Engineer: The site on this target mixes chemistries that want different partners. Ile53, Leu76, Leu77 and Ile85 offer greasy surface, Tyr60 adds an aromatic ring, Asn56 and Thr57 are polar, and charge sits close by on Lys81, Lys82 and Asp89. A binder has to cover the greasy part without stranding the charges. The target is a response regulator receiver protein from Geotalea uraniireducens, and its sequence is MFLRPELMDEKIRRCRLSAKRIVVVDDSRVVLSVVTDILEAAGHNAVATQSGIEANTYIYGQHPPDLILLDVEMPLLNGDKKASIYKADLHLKKTPIILMSHKTDAEMEELCQSSGADGYILKPFEKDALLELLRKYC
The binder is a nanobody, numbered sequentially along the chain, and the starting sequence is DVQLQASGGGSVQAGGSLRLSCVASQNLFPLAVMGWYRQVPGSQRERVALIFGGNTNYAGSVEGRFTISRDNAKNSIYLQMNNLKPEDSAVYYCRAIDDNDYWGQGTQVTVSS

Backbone model:
């Protein structure tokens, strides 16, 4: 089937209606760039920030995100503590929170248990690992 | 370390009005999320109104009746509550979120029918 411009506009429109709004918080510009590129190529709206304070304005806004990716090793704020704060808010109860870290699987399983985070992904991560995580939680 | 002091609660008949105030002990970042939550016994605290970066967010049950405002010069937020209903009865807590999560001690609002 030959795709026409108006058919591409309809696909973009459908993608926007089903597109997920994902907030990514990480102190590394490289990580943010890689994650953003992968998420947007998959048709999602990525909101990336290096700032925990700025992240709050995207997370506590009128519409909660569909997913939060949250770095554990930020210098000013522990991501696992931040996950606990978000999970305690009733309006964020259904928003999946995924921790990002260089730690081991055993360490991350413990951090998810204690923080209430819904899962984790280990750094360095590959495109396929992130896409599989999106399929599971989006 | 930031402390939040909430005040202005009390008893009022349905249809009445109250204005809650919350004063922070120190200046907060301009991007800090501030707002009001409420809790009835046996339930989790639920969001009532937030103010952040020039934007506001209201629970559907209070929209059109409650107005949140911020006065940065006084390190304060306010909740003007109009046309109060018995289901608005709760302890109202102010909250500030920057890199940390701060809660006030709460102020009781009681609306009689």
């Amino acid at each position: 089937m030959f795709l026409r411009p108006e058919l591409m506009d309809e696909k973009i429109r459908r993608c926007r209606l089903s597109a997920k709004r994902i907030v990514v918080v990480d102190d590394s510009r490289v990580v943010l760039s890689v994650v953003t590129d992968i998420l947007e190529a998959a048709g999602h709206n990525a909101v990336a920030t290096q700032s925990g304070i700025e992240a709050n304005t995207y997370i506590y806004g009128q519409h909660p995100p569909d997913l939060i990716l949250l770095d554990v090793e930020m210098p000013l704020l522990n991501g696992d503590k931040k996950a606990s704060i978000y999970k305690a808010d009733l309006h964020l109860k259904k928003t999946p929170i995924i921790l990002m870290s260089h730690k081991t699987d055993a360490e991350m399983e413990e951090l998810c248990q204690s923080s209430g985070a819904d899962g984790y992904i280990l750094k360095p991560f590959e495109k396929d690992a992130l896409l599989e995580l999106l399929r599971k939680y989006c | 370390d930031v402390q939040l002091q909430a005040s202005g609660g009390g008893s009022v008949q349905a249809g009445g009005s109250l204005r809650l105030s919350c004063v922070a002990s120190q200046n907060l970042f301009p991007l800090a999320v501030m707002g009001w939550y409420r809790q009835v016994p046996g339930s989790q605290r639920e969001r009532v109104a937030l103010i952040f970066g020039g934007n506001t967010n209201y629970a559907g049950s209070v929209e059109g009746r409650f107005t949140i405002s911020r006065d940065n010069a006084k390190n304060s937020i306010y909740l003007q509550m109009n046309n109060l209903k018995p289901e608005d009865s709760a302890v109202y807590y102010c909250r500030a979120i920057d890199d940390n999560d701060y809660w006030g001690q709460g102020t009781q609002v009681t609306v009689s029918s």
How does it sit on the target?

Analyst: All of this, poses and rankings alike, is calculated; no experiment stands behind it. In the modelled complex, the first binding loop, CDR1, sets Phe29 on target Ile53, Leu31 on Thr57, and Val33 on Asn56 and Tyr60. In CDR2, Leu50 and Phe52 cover Tyr60. Framework Arg47 and CDR3 Arg95 both form salt bridges with target Asp89, and Tyr37 hydrogen-bonds to it. Further along CDR3, Ile97 meets Tyr60, Asp98 and Asp99 meet Ile53, and Asp101 meets Ile85.

Engineer: Take Leu31→Trp in CDR1 with Asp99→Phe in CDR3. Both put aromatic rings near target Ile53 and Thr57.

Analyst: Together they are predicted to impair binding severely, so the starting design remains the best design so far. Leu31 had rested on Thr57 and Asp99 on Ile53; with both replaced, the model no longer places the binder reliably. Two large rings may simply be too bulky here, but the pair can't say which one matters more.

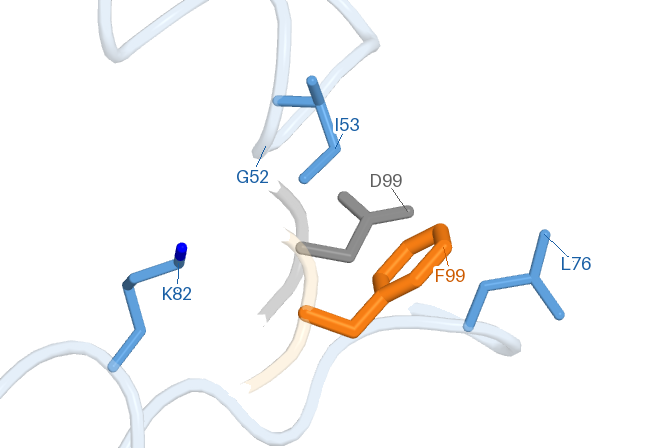
Close-up of Asp99→Phe, with the old side chain in gray, the new one in orange and target residues Gly52, Ile53, Leu76 and Lys82 in blue. Throughout, dashed lines are the polar contacts of just the one model drawn; the text counts only contacts that most of the models share.

Engineer: What if Asp99→Phe comes with Leu31→Ser and Asp101→Asn instead?

Analyst: This variant ranks far lower than the best design so far, which is unchanged. The prediction again loses a dependable pose, and with it the contacts to Thr57, Ile53 and Ile85. Ser31 is small and polar, so it probably covers Thr57 less well than leucine, though three mutations share the result.

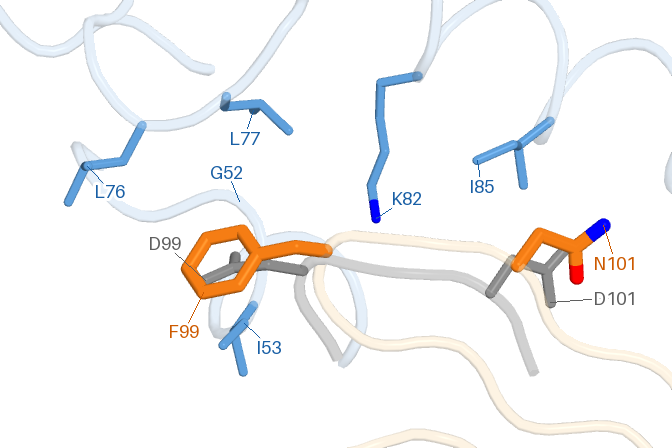
Close-up of Asp99→Phe and Asp101→Asn beside target residues Gly52, Ile53, Leu76, Leu77, Lys82 and Ile85.

Engineer: Now Leu31→Phe, a smaller ring than tryptophan, with Asp101→Tyr at the far end of CDR3.

Analyst: Predicted affinity decreases sharply, and the starting design stays in front. Neither new ring settles into a trustworthy position, where Leu31 had touched Thr57 and Asp101 had touched Ile85. Added bulk is a plausible cause, but the two mutations need separating.

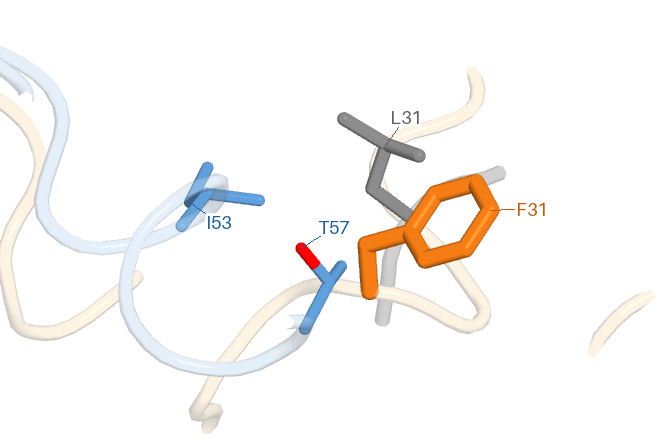
Close-up of Leu31→Phe beside target residues Ile53 and Thr57.

Engineer: Then consider Leu31→Trp alone.

Analyst: It is predicted to bind more weakly, a plain drop rather than a collapse, and it is not kept. Trp31 finds no reliable place where Leu31 had sat on Thr57. Tryptophan is much larger than leucine, which likely makes it a poor fit. The fall was steeper when Asp99→Phe came too, a hint that Phe99 does harm of its own.

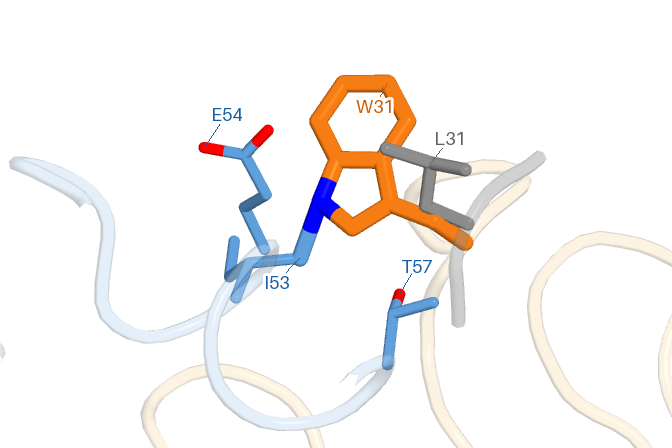
Close-up of Leu31→Trp beside target residues Ile53, Glu54 and Thr57.

Engineer: Next, three changes within CDR3: Arg95→Tyr, Asp99→Ser and Asp101→Asn. One gives up a salt bridge to target Asp89.

Analyst: As a set, they are predicted to impair binding badly, leaving the starting design as the reference. Arg95 had paired with Asp89, Asp99 had met Ile53, and Asp101 had met Ile85; none of the replacements is placed with confidence. Serine is smaller than aspartate and may cover less of Ile53, but the blame can't be divided from this variant.

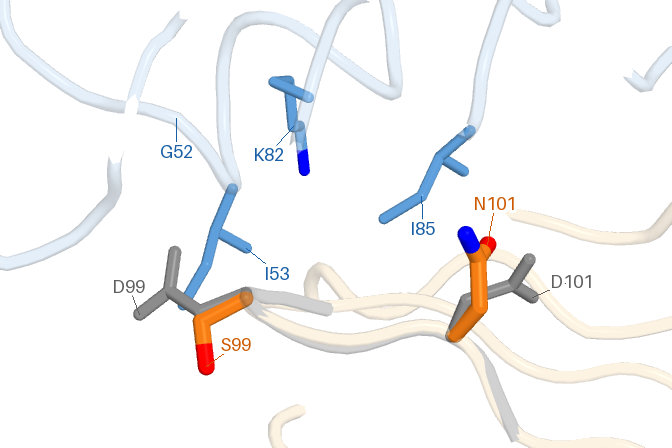
Close-up of Asp99→Ser and Asp101→Asn, laid onto the earlier design's pose, beside target residues Gly52, Ile53, Lys82 and Ile85.

Engineer: And Asp101→Tyr by itself, against target Ile85?

Analyst: It ranks far lower, so Asp101 stays. The aspartate had rested against Ile85, and the tyrosine leaves the model without a reliable pose. Size is the likely obstacle. This one mutation is enough to account for the earlier failure alongside Leu31→Phe, so the effect of Phe31 remains open.

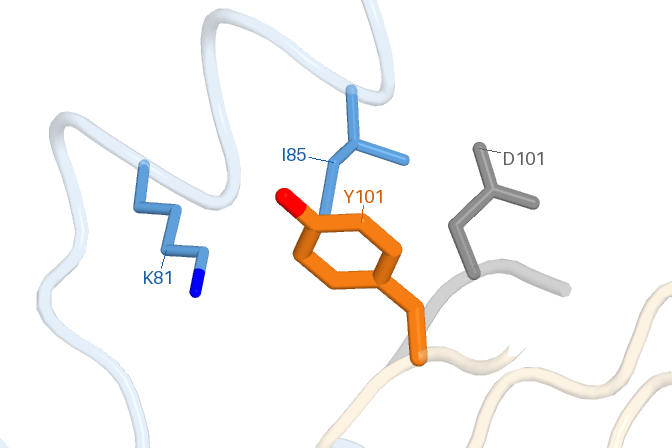
Close-up of Asp101→Tyr beside target residues Lys81 and Ile85.

Engineer: Asp98→Ile swaps a charged CDR3 side chain for a greasy one right at target Ile53.

Analyst: Predicted affinity is essentially unchanged, and the mutation is not carried forward. Ile98 still covers Ile53, and its backbone keeps the hydrogen bond to Asn56 but loses the one to Lys82. Phe29 also lets go of Ile53. A greasier contact may be offsetting those losses.

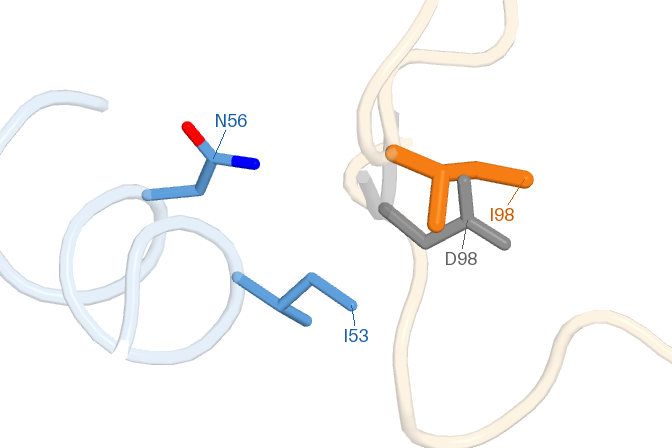
Close-up of Asp98→Ile beside target residues Ile53 and Asn56.

Engineer: What about Ile97→Gln, which puts a polar side chain against target Tyr60?

Analyst: This single change is predicted to weaken binding greatly, and Ile97 is retained. The isoleucine had sat on Tyr60; with glutamine, no convincing pose remains. Glutamine's polar end is probably a poor trade for a greasy side chain against that ring.

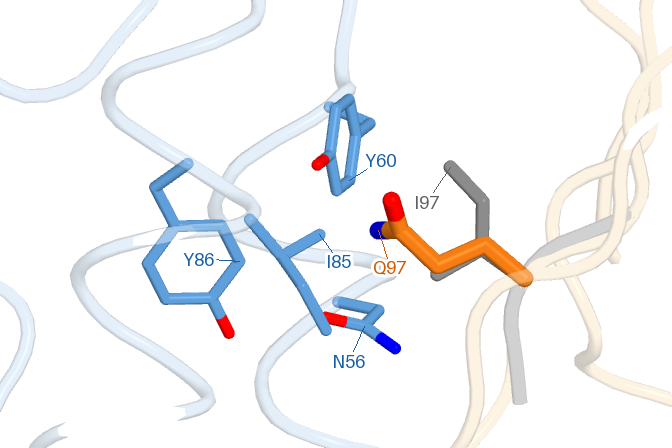
Close-up of Ile97→Gln, laid onto the earlier design's pose, beside target residues Asn56, Tyr60, Ile85 and Tyr86.

Engineer: Phe29→Leu, Arg95→Thr and Ile97→Asp come together next, touching CDR1 and both ends of the Asp89-to-Tyr60 stretch.

Analyst: The variant ranks far lower, and the starting design holds its place. Contacts to Ile53, Asp89 and Tyr60 all lose their confident placement. Asp97 is the likeliest culprit, since a charge should suit Tyr60 even less than glutamine does, but the other two mutations are not cleared.

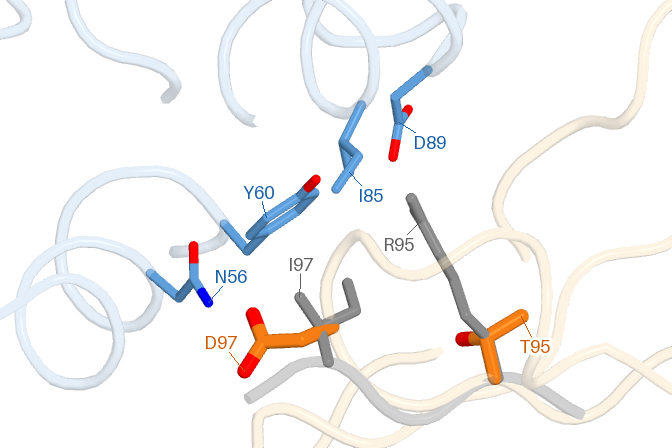
Close-up of Ile97→Asp and Arg95→Thr, laid onto the earlier design's pose, beside target residues Asn56, Tyr60, Ile85 and Asp89.

Engineer: Arg95→Tyr again, this time with Asp99 and Asp101 left alone.

Analyst: It is predicted to improve binding by a wide margin, and Tyr95 is carried forward in the best design so far. The salt bridge from Arg95 to target Asp89 gives way to a hydrogen bond with Tyr60. Ile97 also gains contact with Asn56, while Phe52 loses Gly61. Arg47 and Tyr37 still hold Asp89, so the second arginine was probably dispensable. The earlier failure containing Tyr95 therefore points to its companions, Ser99 and Asn101.

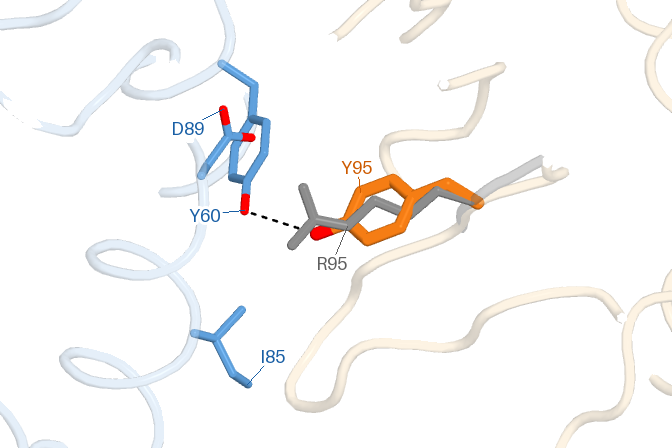
Close-up of Arg95→Tyr beside target residues Tyr60, Ile85 and Asp89.

Engineer: On that background, try Leu31→Ile, Phe52→Thr in CDR2 and Asp99→Asn.

Analyst: Predicted affinity drops steeply, and the Tyr95 design is kept as it was. Leu31 had only grazed Ile53 and Thr57, Phe52 had covered Thr57 and Tyr60, and Asp99 had met Ile53 and Leu77. All three new side chains lack a confident position. These are modest swaps, and the contacts don't explain so large a loss.

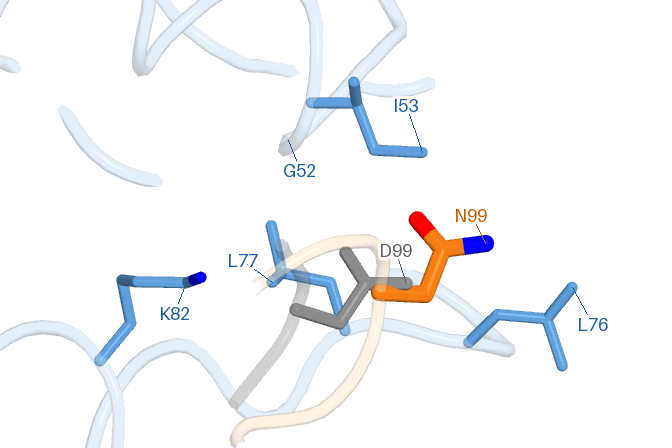
Close-up of Asp99→Asn beside target residues Gly52, Ile53, Leu76, Leu77 and Lys82.

Engineer: Keep Phe52→Thr and Asp99→Asn, leave Leu31 in place, and add Asp101→Ser.

Analyst: This variant is predicted to bind more tightly, and all three mutations join Tyr95 in the best design so far. Thr52 stays on target Thr57 but leaves Tyr60, where Arg47 now makes contact. Asn99 remains on Ile53 and hydrogen-bonds to the backbone of Leu76. Ser101 still meets Ile85, Ile97 reaches Lys82, and Asn57 loses its hydrogen bond to the backbone of Gly61. The new bond from Asn99 may help, but the gain belongs to the set.

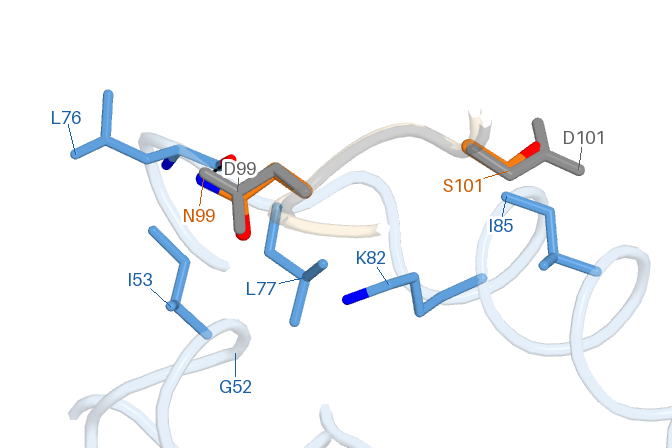
Close-up of Asp99→Asn and Asp101→Ser beside target residues Gly52, Ile53, Leu76, Leu77, Lys82 and Ile85.

Engineer: Back in CDR1, Leu31→Ile with its neighbor Ala32→Val.

Analyst: The ranking hardly moves, and neither mutation is kept. Ile31 loses leucine's contact with target Glu54, and Phe29 comes off Ile53, while Val32 gains Thr57 where Ala32 had only brushed Ile53. The gain and losses may cancel. Ile31 is evidently tolerable in this setting, so it is not harmful everywhere.

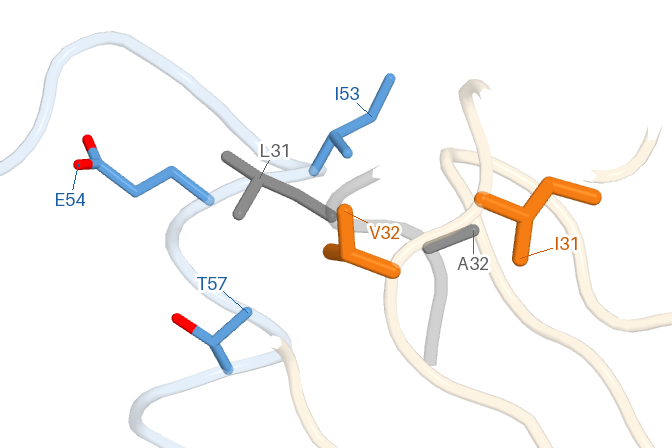
Close-up of Ala32→Val and Leu31→Ile beside target residues Ile53, Glu54 and Thr57.

Engineer: Pair Ala32→Val with Phe29→Ser, then, which removes a ring from target Ile53.

Analyst: Predicted affinity increases, and both mutations are carried forward. Phe29 had covered Ile53, whereas Ser29 has no lasting contact, and Val32 touches Ile53 as lightly as Ala32 did. The listed contacts don't account for the gain, nor can it be assigned to either mutation.

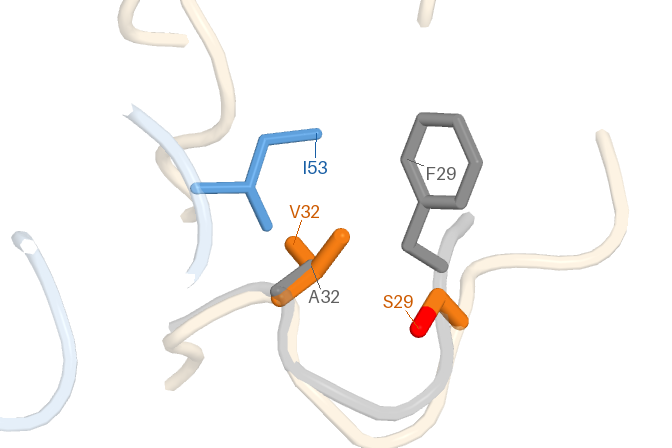
Close-up of Phe29→Ser and Ala32→Val beside target residue Ile53.

Engineer: And Leu31→Val, Tyr58→Gly in CDR2 and Ser101→Glu?

Analyst: The trio is predicted to impair binding, a plain loss, and is set aside. Val31 grazes Ile53 and Thr57 just as leucine did, and Glu101 still meets Ile85. Gly58 gives up a light touch on Gln62. Elsewhere, Val33 leaves Thr57, Arg47 leaves Tyr60, and Asn57 loses its hydrogen bond to the backbone of Tyr60. Those lost contacts fit the drop, though no single mutation can be blamed.

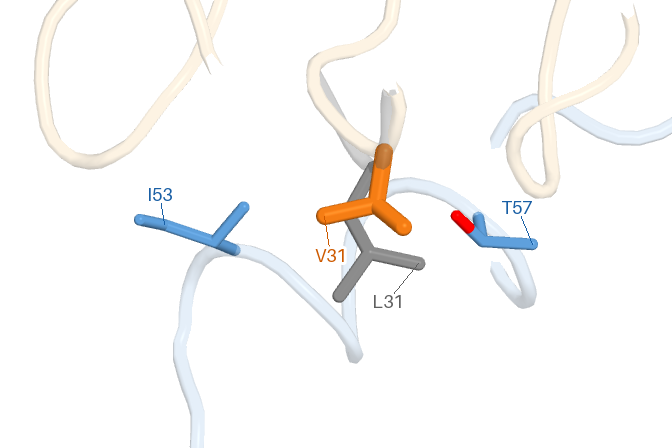
Close-up of Leu31→Val beside target residues Ile53 and Thr57.

Engineer: Which design stands at the end, and what does it carry?

Analyst: The best overall is the one with Phe29→Ser, Ala32→Val, Phe52→Thr, Arg95→Tyr, Asp99→Asn and Asp101→Ser. It ranks far higher than the start, with a confident modelled interface, and its sequence is DVQLQASGGGSVQAGGSLRLSCVASQNLSPLVVMGWYRQVPGSQRERVALITGGNTNYAGSVEGRFTISRDNAKNSIYLQMNNLKPEDSAVYYCYAIDNNSYWGQGTQVTVSS

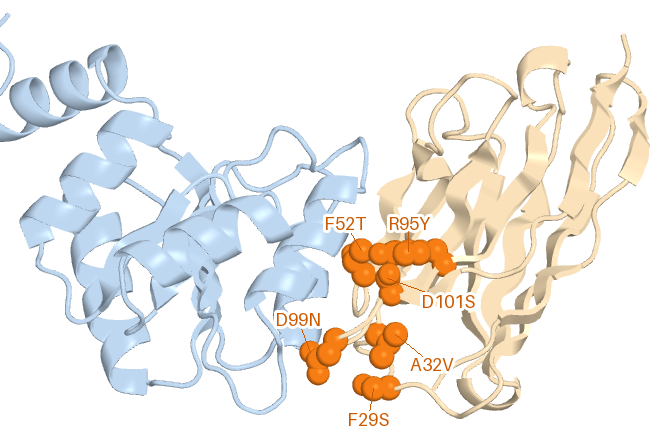
The whole final complex, with the target in pale blue, the binder in pale orange and the side chains that differ from the start as orange spheres.

Engineer: So what does this target want from a binder?

Analyst: The predictions favor a greasy side chain at 97, against target Tyr60 and Asn56; glutamine there is strongly disfavored, and aspartate fell in a mixed set. They favor tyrosine at 95, hydrogen-bonding to Tyr60, while Arg47 and Tyr37 look after Asp89. One well-placed arginine seems to be enough.

At 99, asparagine suits the spot between Ile53 and the Leu76 backbone, though only as part of a successful set; phenylalanine and serine appear only in failures. At 101, beside Ile85, avoid tyrosine. Serine works in company, and asparagine and glutamate have appeared only in losing sets. Position 98 is forgiving, perhaps because its backbone does much of the bonding.

In CDR1, keep Leu31 and avoid tryptophan; no replacement there has raised the ranking. Ser29 with Val32, and Thr52 within its set, show that giving up a greasy contact can accompany a predicted gain. Val33, Leu50 and Asn57 also line the modelled interface, around Tyr60, but were never varied, so their importance is inferred from contacts alone.